Student: The site on this C40 family peptidase from the Burkholderia cepacia complex is mostly loops, with arginines and a lysine among tyrosines. How does a minibinder satisfy charges, rings and exposed backbone at once?

The target sequence is MDEQIGDESSLSSESNTPIAVESTLERLRSEALRLIGVHYRYGGTTPQTGFDCSGLVLYVLHHTTTLYVGRTAASMATEGRRVQRAELRVGDLVFFNTRGKVYSHVGIYLGGGQFIHSPSAGGRVRVEDLDDAYWHARYSGARRLIL

The starting binder is QYYYYMSREELDRISYYMDRLDRFLFENSYPESTAEIFDVLDNPRASRRRKRRARRILYRFLRSEGIYNRRSRRRMRRLIRRMRYFQRYAYYYQ

Tutor: We can take it change by change. All structures and binding effects here are computed, not measured, and may be mistaken.

Student: Binder Tyr16, in helix 1, rests on target Ala121 and Gly122. How does binding shift, if at all, with Y16L?

Tutor: It is predicted to shift downward. Leucine keeps Ala121 but loses Gly122, perhaps because it covers less of the loop than a flat ring.

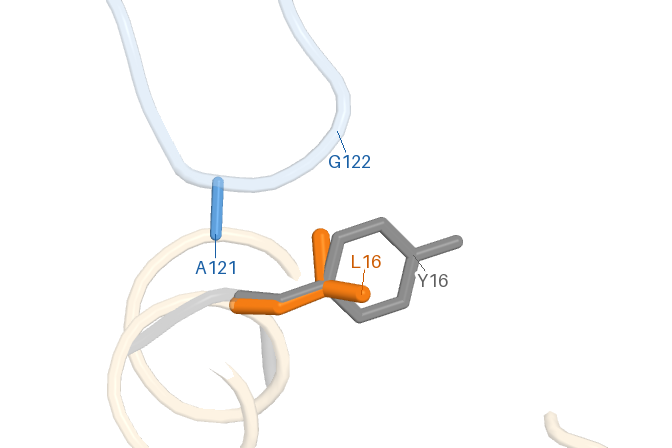
Y16L beside target Ala121 and Gly122, with the old side chain gray, the new one orange and target residues blue. Each close-up shows one of several predicted models, with close polar atoms joined by dashes; only those that persist from model to model count as bonds in the text.

Student: What affinity change is expected for R8Y/E9I/F26L/Q94L? Binder Arg8 and Glu9 meet target Arg41, Phe26 lies against the target's 133–138 helix, and Gln94 hydrogen-bonds to target Tyr40 and Arg99.

Tutor: A large predicted decrease, with no reliable placement of the binder. Losing a salt bridge and side-chain hydrogen bonds may contribute, but no change is isolated.

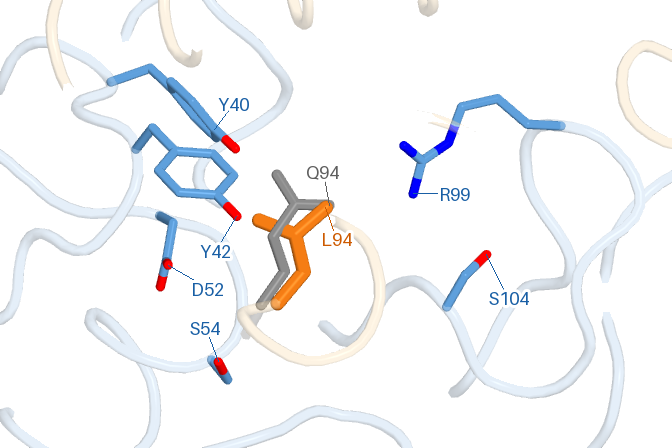
Q94L with target Tyr40, Tyr42 and Arg99.

Student: Binder Leu11 and Phe86 contact target Tyr42, Tyr93 grazes it, and Ala35 bonds backbone to backbone with target Arg99. Does L11F/A35L/F86L/Y93I bind more strongly than the parent sequence?

Tutor: No, predicted binding weakens greatly. Phe11 and Ile93 touch Tyr42 and Leu35 keeps the backbone bond, but Leu86 leaves Tyr42, and binder Asp12 loses its bonds to target Arg41 and Tyr42. Together the changes probably disturb the fit around that ring.

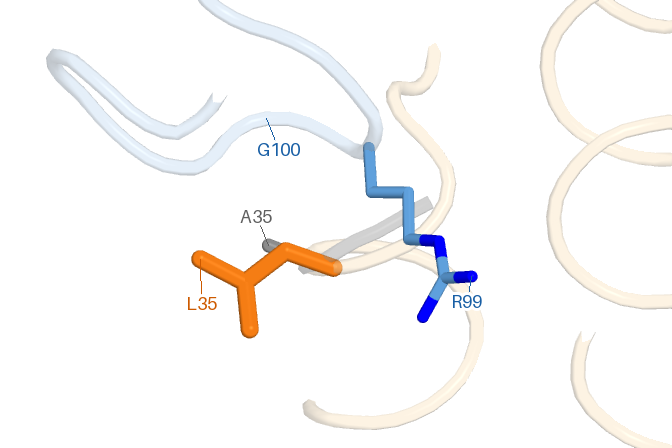
A35L with target Arg99 and Gly100.

Student: Binder Arg23 leans on target Tyr134. Which way does R23Y move binding?

Tutor: Sharply downward, by prediction, and the binding position becomes uncertain. A rigid ring may not fit where a flexible chain does.

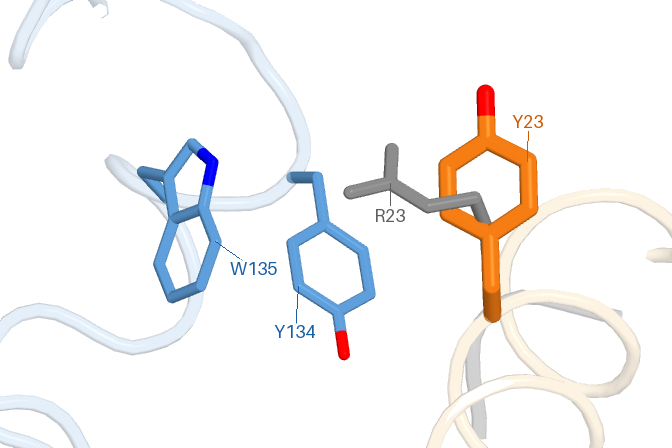
R23Y with target Tyr134 and Trp135.

Student: Binder Asp22 bonds to target Arg99, Tyr134 and Arg138, while Arg23, Tyr93 and Gln94 sit as before. What is expected of D22S/R23I/Y93M/Q94F?

Tutor: A large drop in predicted affinity, without a trustworthy complex. Serine cannot replace the salt bridge to Arg138, though any of the four could be responsible.

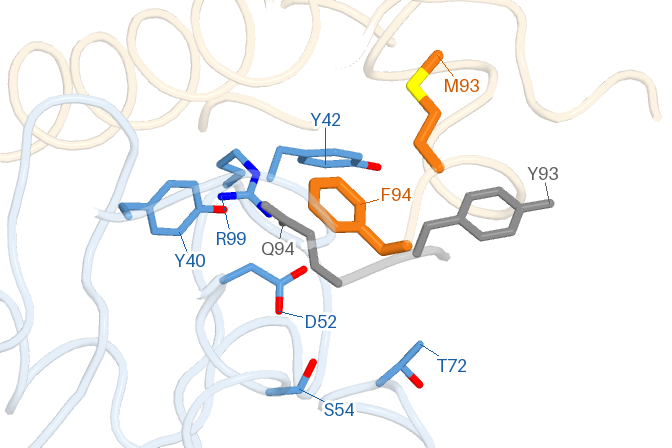
Q94F and Y93M laid onto the earlier design's pose, near target Tyr40, Tyr42 and Arg99.

Student: Binder Phe26 nestles against target Ala133, Tyr134, Ala137 and Arg138. Does F26Y strengthen binding?

Tutor: No, modelled binding is far weaker, and no clear pose emerges. Only a hydroxyl is added, so this patch may lack room or a polar partner for it.

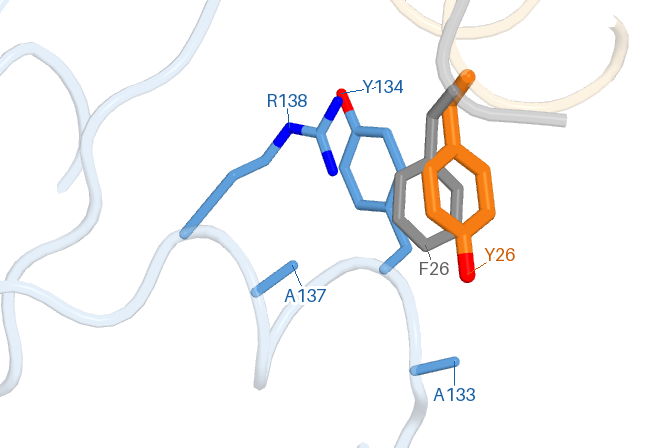
F26Y with target Ala133, Tyr134, Ala137 and Arg138.

Student: Binder Asp19 pairs with target Arg99, and Gln87 bonds to that arginine's backbone. Arg8 and Phe86 adjoin target Arg41 and Tyr42, respectively. How does R8Y/D19E/F86Y/Q87Y shift binding?

Tutor: The prediction falls steeply, leaving the arrangement unresolved. Glutamate keeps the charge but reaches farther, and three new tyrosines may crowd the site; these effects cannot be separated.

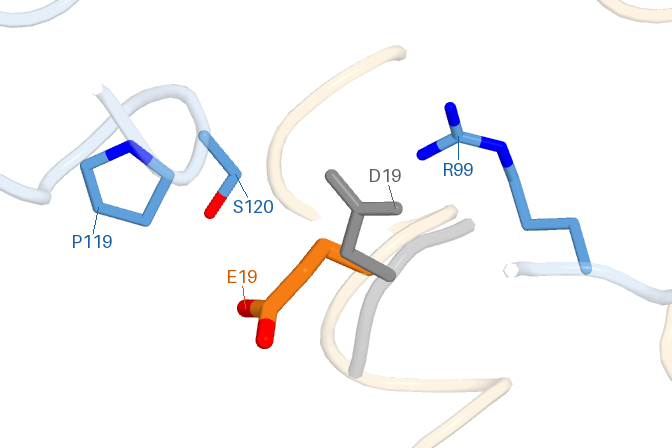
D19E with target Arg99, Pro119 and Ser120.

Student: Binder Asp12 forms a salt bridge with target Arg41 and a hydrogen bond to the backbone of target Tyr42. What affinity change is expected for D12N?

Tutor: A predicted increase, so this becomes the parent sequence. Asn12 gives up the salt bridge but keeps the backbone bond, and binder Arg8 no longer presses against the like-charged Arg41. A neutral amide may suit this spot because it is cheaper to take out of water.

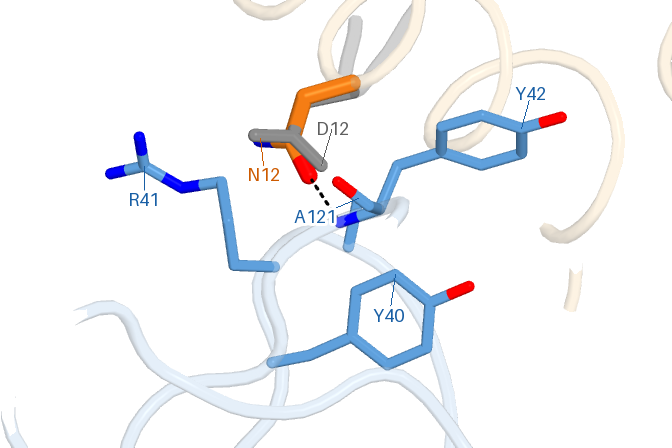
D12N with target Tyr40, Arg41 and Tyr42.

Student: Binder Leu11 and Tyr93 now both touch target Tyr42, while Gln87 and Tyr91 touch target Lys101. Does L11I/Q87R/Y91N/Y93F improve on the new parent sequence?

Tutor: No, computed binding weakens greatly, with no dependable pose. Arg87 would bring positive charge near Lys101, which is one possible cause among several.

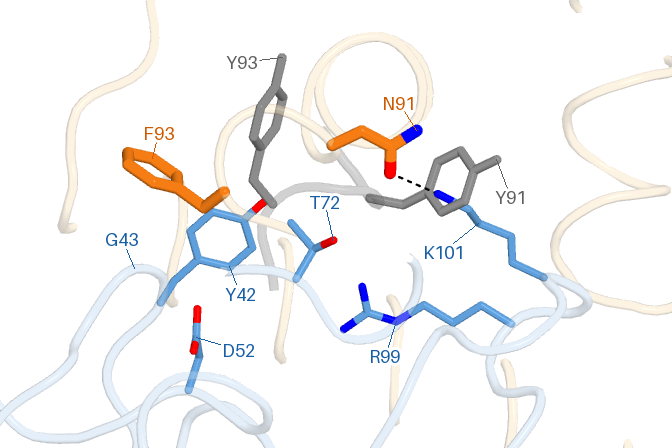
Y93F and Y91N with target Tyr42, Arg99 and Lys101.

Student: How does binding shift with Y91L alone, replacing that binder ring against target Lys101?

Tutor: It is predicted to stay about level, and the parent sequence stands. Leu91 leaves Lys101 and its backbone bonds to target Tyr42, while binder Gln94 loses its bond to target Tyr40. The gain and losses may cancel.

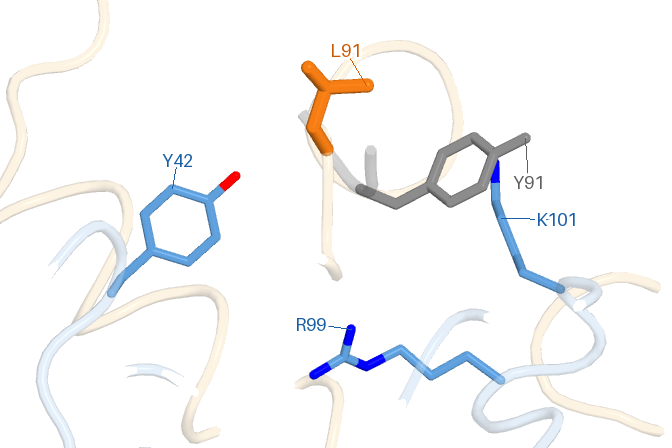
Y91L with target Tyr42, Arg99 and Lys101.

Student: Binder Ala35, in helix 2, touches target Gly100 besides its backbone bond to Arg99. What is expected of A35R?

Tutor: A large decrease in predicted affinity. Arg35 still touches Gly100, but the backbone bond disappears, as does binder Gln87's contact with target Lys101. In this sequence, the long charged chain seems to unsettle the pairing with that loop.

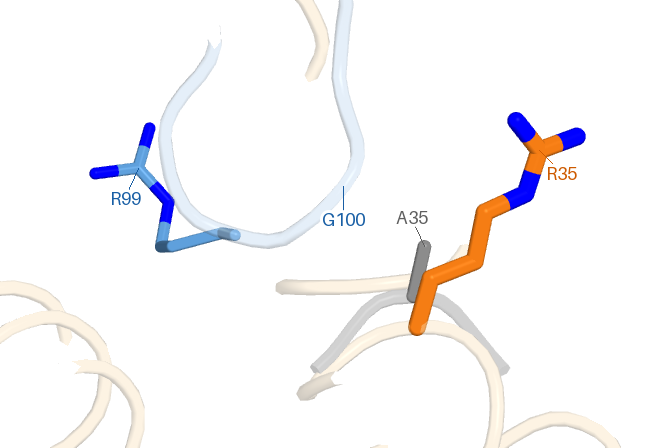
A35R with target Arg99 and Gly100.

Student: Binder Ser15 only brushes target Tyr40, Tyr42 and Ala121. Does S15A give stronger binding?

Tutor: No, predicted binding is much weaker. Alanine still brushes Tyr42 and Ala121, and such faint contacts do not explain the loss.

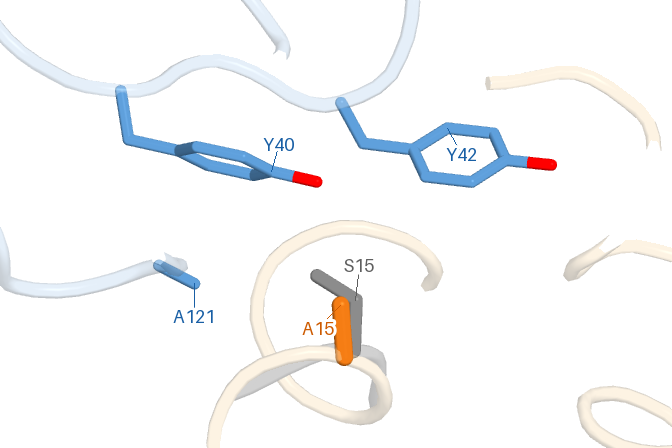
S15A with target Tyr40, Tyr42 and Ala121.

Student: Binder Tyr16, Asp19, Gln87 and Tyr93 contact target Ala121, Arg99, Lys101 and Tyr42, respectively. Where does Y16F/D19P/Q87N/Y93R take binding?

Tutor: Far downward in the prediction, with the pose in doubt. Proline removes a salt bridge and tends to break helices, making it a plausible but unproven cause.

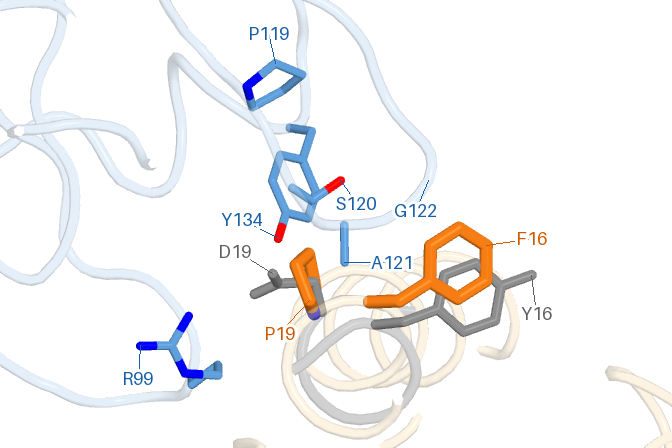
D19P and Y16F laid onto the earlier design's pose, near target Arg99, Ser120 and Ala121.

Student: Binder Glu9 pairs with target Arg41, Leu11 and Asn12 meet target Tyr42, and Asp22 pairs with target Arg138. What affinity change is expected for E9D/L11E/N12Y/D22E?

Tutor: A large predicted decrease, and no convincing complex. Both acid swaps alter reach, Glu11 puts charge at a nonpolar contact, and Tyr12 replaces a compact amide. Any could matter.

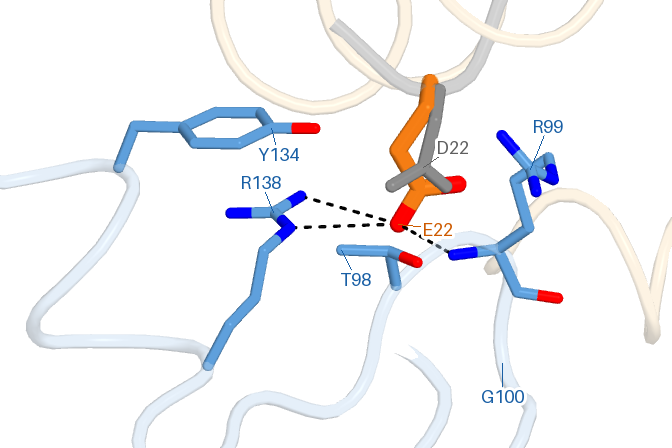
D22E with target Arg99, Tyr134 and Arg138.

Student: Binder Arg8 now just grazes target Tyr42 and Gly43, Ser15 sits lightly by target Tyr40, and Thr34 and Ala35 meet target Arg99. Does R8Q/S15A/T34V/A35R beat the parent sequence?

Tutor: Yes, stronger binding is predicted, and all four changes are kept. Gln8 hydrogen-bonds to target Arg41 and the Tyr42 backbone. Ala15 settles against Tyr40, its backbone bonding to target Ser120. Val34 rests on Arg99, and Arg35 retains the backbone bond. Binder Asp19 also gains a bond to Ser120, although Tyr16 loses target Gly122 and Met18 loses Arg99. S15A and A35R each score far worse alone, so helix 1 may be reseating in a way that depends on the combination.

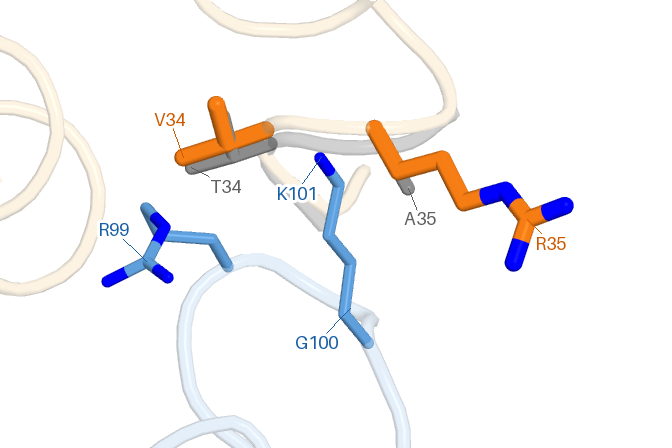
A35R and T34V with target Arg99, Gly100 and Lys101.

Student: Which design is best overall?

Tutor: That one, carrying R8Q/D12N/S15A/T34V/A35R. Its modelled interface is confident, and its predicted binding is far better than at the start.

Its sequence is QYYYYMSQEELNRIAYYMDRLDRFLFENSYPESVREIFDVLDNPRASRRRKRRARRILYRFLRSEGIYNRRSRRRMRRLIRRMRYFQRYAYYYQ

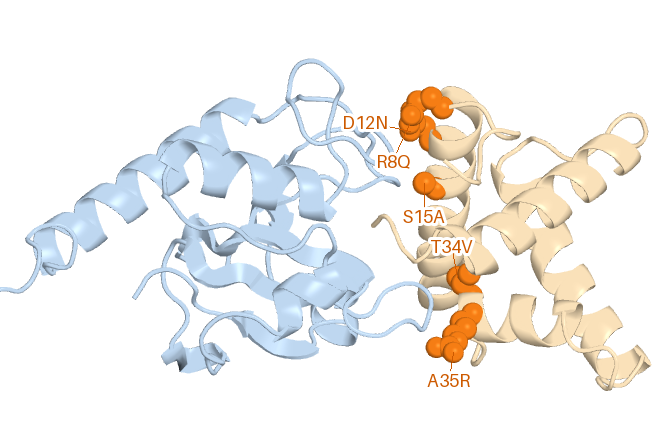
The whole final complex, with the target pale blue, the binder pale orange and side chains that differ from the start as orange spheres.

Student: So what does this target want from a binder?

Tutor: The predictions favor neutral amides at binder positions 12 and, less certainly, 8, beside target Arg41 and the Tyr42 backbone. Binder Leu11, Phe86, Tyr93 and Gln94 gather around that tyrosine's ring. Short acids at binder 19 and 22 pair with target Arg99 and Arg138, though neither is changed alone.

They also favor binder Tyr16 over leucine against target Ala121, and Arg23 and Phe26 against the target helix bearing Tyr134. Binder position 35 should keep its backbone bond to Arg99, while 91 accepts tyrosine or leucine. Avoid tyrosine at 23 or 26, and avoid Ala15 or Arg35 without the accompanying changes.